Scientist: The target is a halobacterial output domain-containing protein from Haloarculaceae: MPREPSDDDEQRGDPPGIVRAQIEPRSETADNEFLELVARLEGVDTTELPSLYREVNHTIENLFKTPPSSAAQMEVAFSYSGYRVTIDQRGNVKLVRVDDSGTA

The starting nanobody, numbered sequentially along its chain, is: QVQLQESGGGLVQPGGSLRLSCTASESLSSFDALGWYRQISGKERELVARIYTGSGRIDYSDSVKGRFTITRDNTKNTVYLQMNSLKRGDTAVYYCNAERDPSLVEIHIWGQGTQVTVSS

Predicted starting complex, target first:
């Protein structure tokens, strides 16, 4: 049974506001999977989210065009929809809620 | 594909010293920042030290200030972390990191990691 971020059990051990998820590491589908993940976290439709392309261009798509190797692991990090996001070449996603105090 | 090779980890007693090395397959000037992160077992990777290649600014985490020194040798494409006065709490896997920040996105390239163990 696949697990979604909302279905994760207590094994995470992470502080509140940290979410870990897995998306398929395919350039053709990754943007949509990521948007659906964020939409689920925010309780909205994906159409209500900021434009992913405007915020990060083809970053996620491009990350998955290069396979990981034992000598180098690539990761991308960016801010999106109130989260600090990290995605690695294997499709591991970490989302960290950004403090309101950092808005000034 | 950029490659990062780390070396210099090992077992050391409290109060001891180690020097980590990280050699990049490209010129260090091709990156915006170079540094070291560590992952203490059961925790997230955390910054240890970082050099910004343009300005030469160096950031250290508070937990290592005064004990650790980051340096670089551009002719060897190598970044070093000198670790002095090591404590048991410094036990971690240490990762070399190279960063490109092409606008709104940070692109990080990570080495494989090298284990540092501080034990009596």

All structures and outcomes here are computed predictions, not laboratory measurements.

The first candidate is L104I+V105Q, in the binder's CDR3. Leu104 grazes target Glu55, Ala77 and Phe78, while Val105 rests against target Val56 and Thr59. Is the pair expected to increase affinity?

Colleague: No; a large decrease is expected, with no reliable pose. Polar glutamine may suit that helical patch poorly, though the substitutions aren't separated.

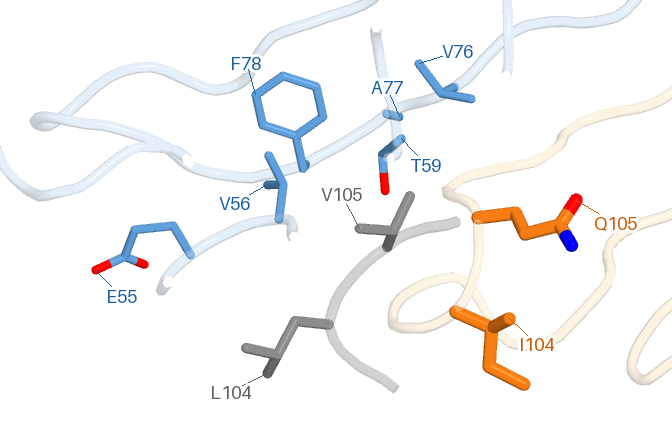
L104I+V105Q overlaid on the earlier pose near target Val56 and Thr59, with old side chains gray, new ones orange and target residues blue. These views use one predicted model apiece and draw its polar contacts as dashes; the text follows the consensus of the predictions, so the two can differ.

Scientist: In L104I+E106L, Leu104 changes again, along with Glu106, which has a backbone hydrogen bond to target Ala77 and a salt bridge to target Arg84. Better, worse or tie?

Colleague: A predicted tie, so the start remains the running best. Leu106 keeps the backbone bond but loses the salt bridge. New packing, of binder Val105 on target Val76 and binder Trp110 on target Gln73, may compensate. Ile104's acceptability here points toward Gln105 as the earlier problem.

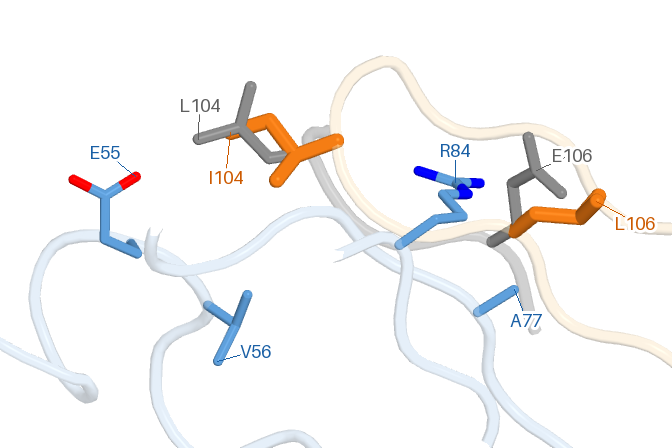
L104I+E106L with target Glu55, Val56, Ala77 and Arg84.

Scientist: Binder Asp101, also in CDR3, has no stable target contact. Does D101Y weaken binding?

Colleague: No, it is predicted to strengthen it, and becomes the running best. Tyr101 makes no lasting contact either, so contacts don't explain the gain.

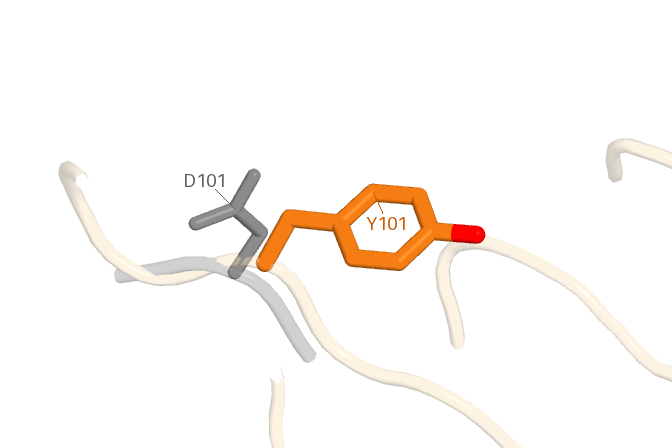
D101Y, with no target residue near enough to draw.

Scientist: Binder Ser103 has no persistent contact, and Leu104 brushes target Ala77 and Phe78. Does S103G+L104D weaken the interaction?

Colleague: No, the modelled interaction tightens, and both carry forward. Gly103 stays clear, Asp104 brushes the same residues, and a backbone bond from binder Leu4 to target Ala71 drops out. Perhaps glycine and aspartate favor a turn in the loop.

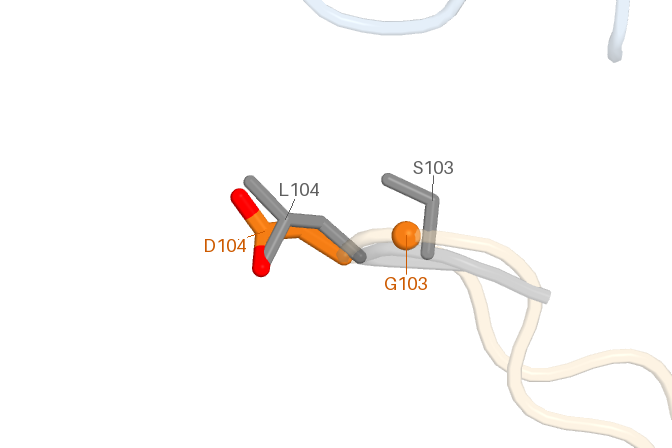
S103G+L104D, with no target residue within drawing range.

Scientist: Neither Glu99 nor Pro102 of the binder steadily touches the target. Is E99L+P102S expected to increase affinity?

Colleague: Yes, an increase is expected, and both join the running best. The new residues don't engage the target either. Altered loop shape or less negative charge near an acidic target could help, but neither substitution can be credited alone.

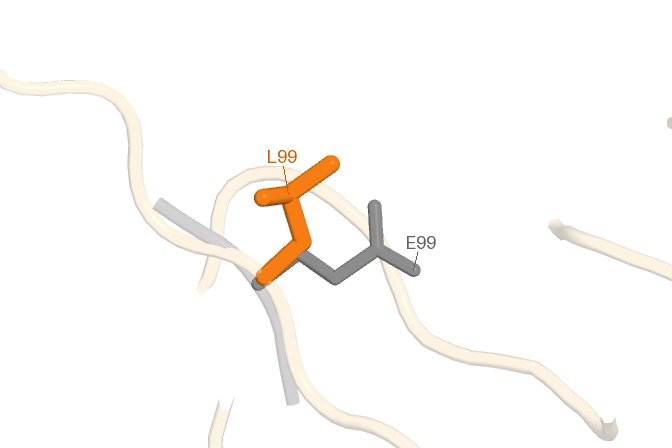
The E99L substitution, with no target residue close enough to show.

Scientist: Binder Glu106 holds target Ala77 and Arg84, while Ile107 skims target Met74, Glu75 and Val76. How would you tag E106Y+I107P?

Colleague: Predicted to be far worse. The pose changes: Tyr106 hydrogen-bonds to the backbone of target Arg84 and Val96 and packs against Val96, Arg97 and Val98, while Pro107 grazes target Thr103. Proline may disrupt the original backbone pairing with the target's strand.

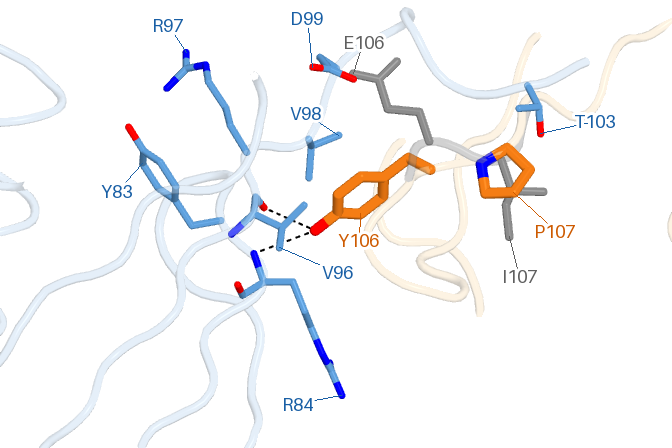
E106Y+I107P near target Arg84, Val96 and Thr103, with the old binder overlaid on the new pose.

Scientist: Binder Val105 leans on target Val56, and Glu106 bonds to target Ala77 and Arg84. Does V105A+E106Y weaken binding?

Colleague: Yes, sharply, in the prediction, and no credible pose emerges. Alanine offers less packing surface and tyrosine lacks the charge to pair with Arg84; either could matter.

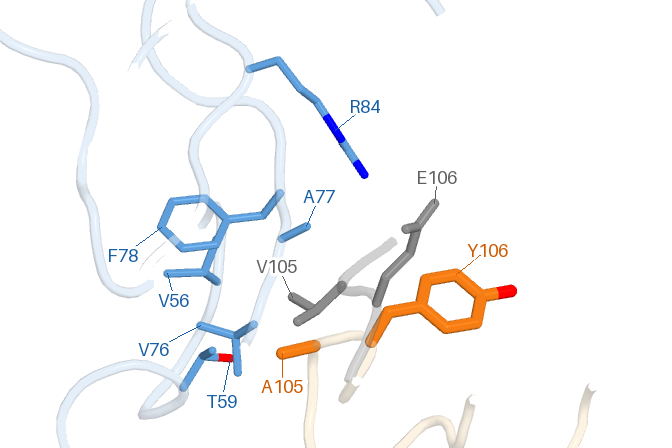
V105A+E106Y superimposed on the earlier pose near target Val56, Ala77 and Arg84.

Scientist: Binder Ile107 lightly touches target Met74 through Val76, and Ile109 does likewise at target Ala72 through Met74. Does I107Y+I109V weaken the interaction?

Colleague: Yes, it is predicted to weaken it. Tyr107 hydrogen-bonds to target Thr59 and packs against Val76, while Val109 keeps the light contacts. The ring may fit awkwardly, or valine may cover too little.

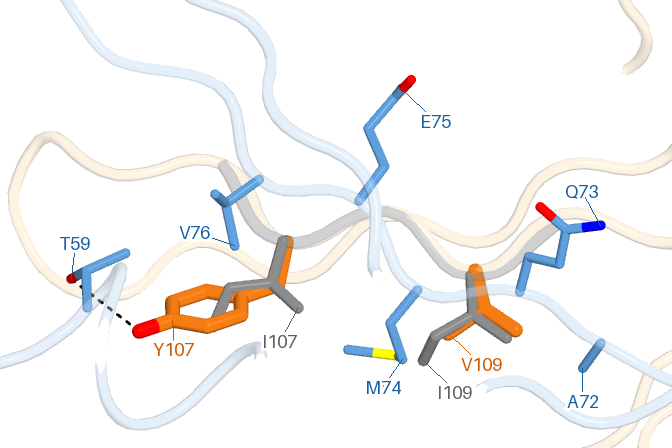
I107Y+I109V with target Thr59 and Ala72 through Val76.

Scientist: Is I107D alone, at that position beside target Met74 and Val76, expected to increase affinity?

Colleague: No; a large decrease is expected, without a dependable pose. A charge probably sits badly beside those nonpolar side chains, and near acidic target Glu75.

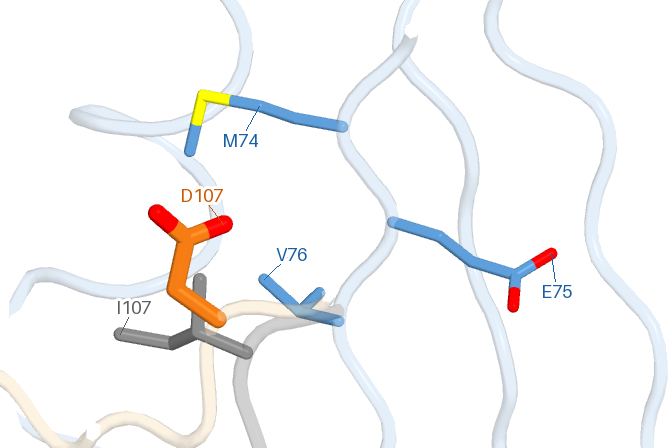
I107D placed on the earlier pose beside target Met74, Glu75 and Val76.

Scientist: V105Y replaces the binder valine that sits against target Val56. Better, worse or tie?

Colleague: Much worse, as modelled. Tyr105 packs against target Glu55, Val56 and Thr59 and hydrogen-bonds to Val56's backbone. Despite those contacts, the ring may be too bulky for the loop to seat well.

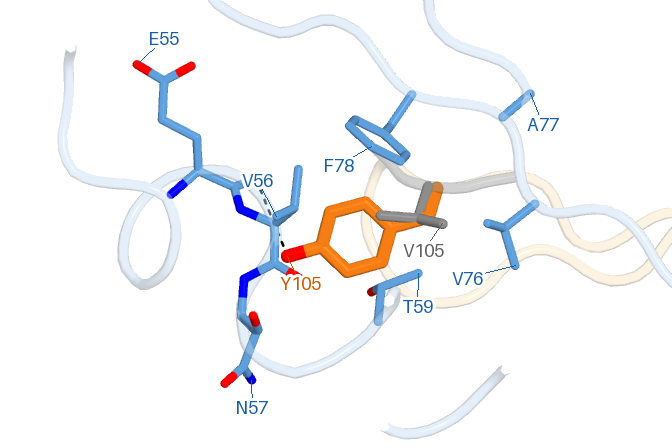
V105Y with target Glu55, Val56 and Thr59.

Scientist: Binder Asp104 just reaches target Ala77, and Ile107 skims target Met74 through Val76. Does D104E+I107L weaken binding?

Colleague: No, predicted binding looks unaffected, and the running best stays. Glu104 brushes target Ala77 and Phe78, and Leu107 packs against Met74. Both preserve the original chemistry, which likely explains the tolerance.

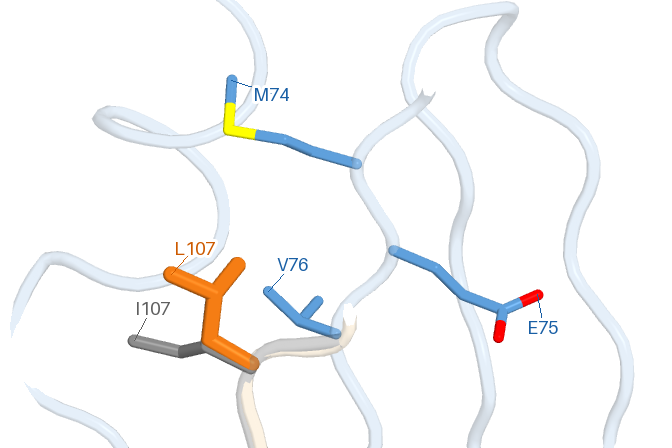
I107L beside target Met74, Glu75 and Val76.

Scientist: E106Y+I107N replaces the binder's partner for target Ala77 and Arg84, plus the isoleucine near target Met74. Does it weaken the interaction?

Colleague: Yes, a severe weakening is predicted, with no trustworthy pose. Losing both the salt bridge and a nonpolar side chain may be responsible, in unknown shares.

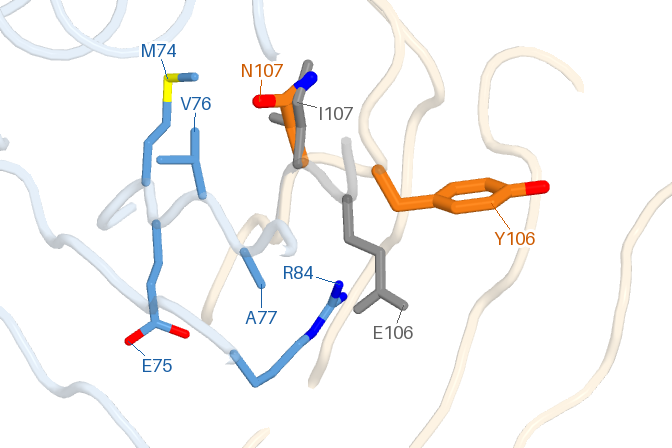
E106Y+I107N overlaid on the earlier pose near target Met74, Ala77 and Arg84.

Scientist: Binder Val105 meets target Val56, and Glu106 meets target Ala77 and Arg84. Is V105I+E106G expected to increase affinity?

Colleague: No; a steep drop is expected. Ile105 packs against target Val56, Thr59 and Phe78, and Gly106 retains only the backbone bond. Leu106 was tolerated without the salt bridge in an earlier design, so glycine's flexibility or isoleucine's extra bulk may matter more.

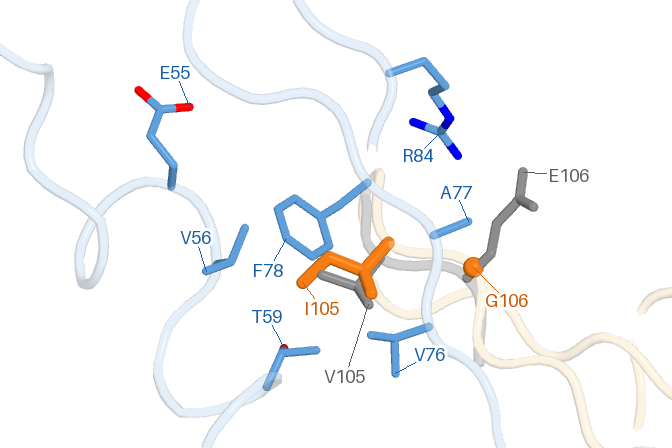
V105I+E106G with target Val56, Thr59, Phe78 and Arg84.

Scientist: How would you tag I107H, where the binder's isoleucine grazes target Met74 through Val76?

Colleague: Worse, by prediction. His107 packs against target Val76, but a polar ring probably suits this spot less than an aliphatic chain.

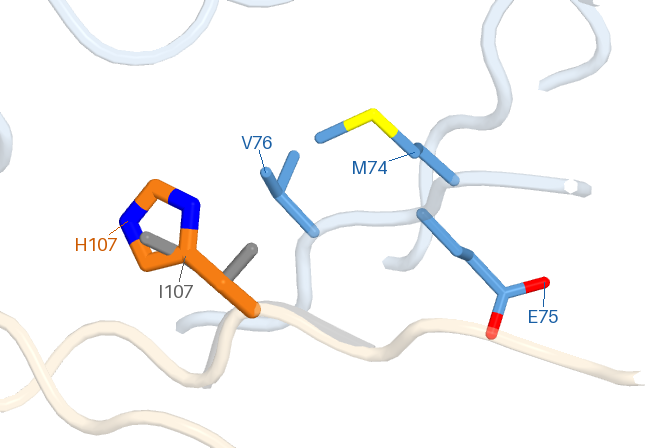
I107H with target Met74, Glu75 and Val76.

Scientist: I107N+H108L changes that same isoleucine and binder His108, whose backbone bonds to target Glu75. Does it weaken binding?

Colleague: Yes, greatly, according to the prediction. Leu108 keeps the bond and packs against Glu75, binder Ile109 gains packing on target Met74, and Asn107 only brushes target Glu75 and Val76. Asparagine's polarity is a plausible cause, though it isn't isolated.

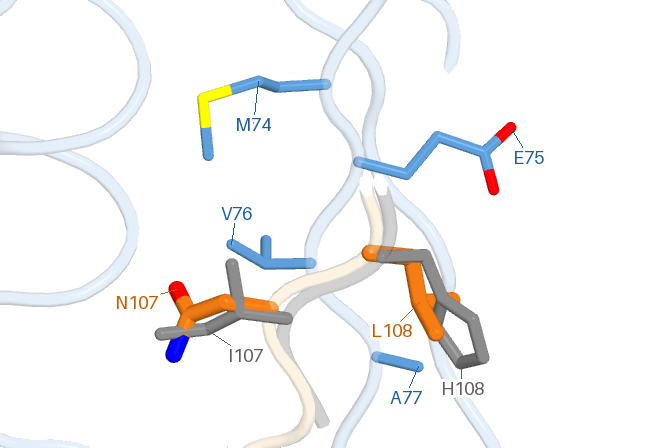
I107N+H108L beside target Met74 through Ala77.

Scientist: Binder Ile107 and Ile109 together skim target Ala72 through Val76. Does I107N+I109T weaken the interaction?

Colleague: Yes, the computed interaction is far weaker. Asn107 grazes target Glu75 and Val76, and Thr109 keeps the light contacts with Ala72 through Met74. Both are more polar, so even faint nonpolar contact seems to count.

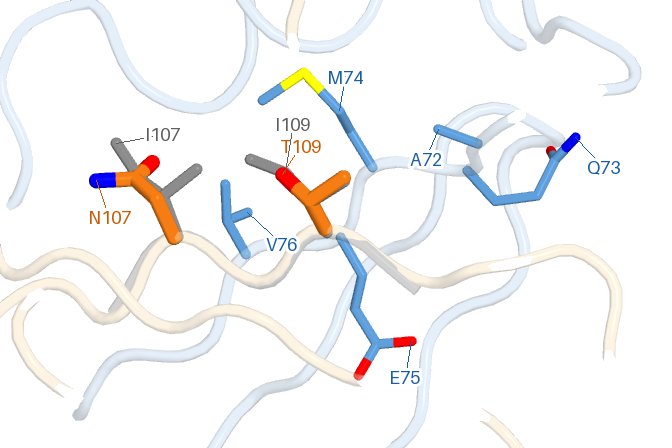
I107N+I109T with target Ala72 through Val76.

Scientist: Which design is best overall?

Colleague: The one carrying E99L+D101Y+P102S+S103G+L104D, predicted to bind far better than the start, with a confidently modelled interface: QVQLQESGGGLVQPGGSLRLSCTASESLSSFDALGWYRQISGKERELVARIYTGSGRIDYSDSVKGRFTITRDNTKNTVYLQMNSLKRGDTAVYYCNALRYSGDVEIHIWGQGTQVTVSS

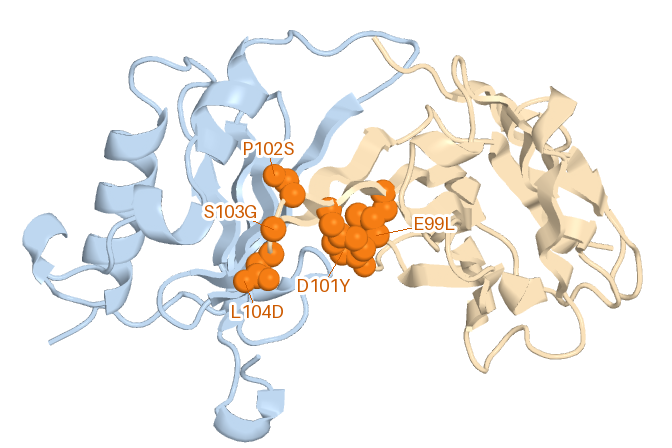
The final complex, with the target pale blue, the binder pale orange and side chains changed from the start as orange spheres.

Scientist: What does this target want from a binder?

Colleague: The predictions favor backbone pairing along its strand: binder Glu106 with target Ala77, His108 with Glu75, and Trp110 with Gln73. Glu106 also forms a salt bridge to target Arg84, though leucine was tolerated in its place, and Trp110 bonds to and packs against Glu75. Binder Gln3 and Leu4 meet target Ala71; these framework positions, like Trp110, are never varied.

The predictions also favor compact valine at binder position 105, against target Val56, and isoleucine or leucine at 107. Isoleucine is the safest choice at 109. They disfavor tyrosine at 105 and charged, polar or aromatic residues at 107, as well as every combination containing Tyr106, Gly106 or Pro107. The gains all come from positions 99 to 104, which hardly touch the target, so extra contacts alone are a poor guide.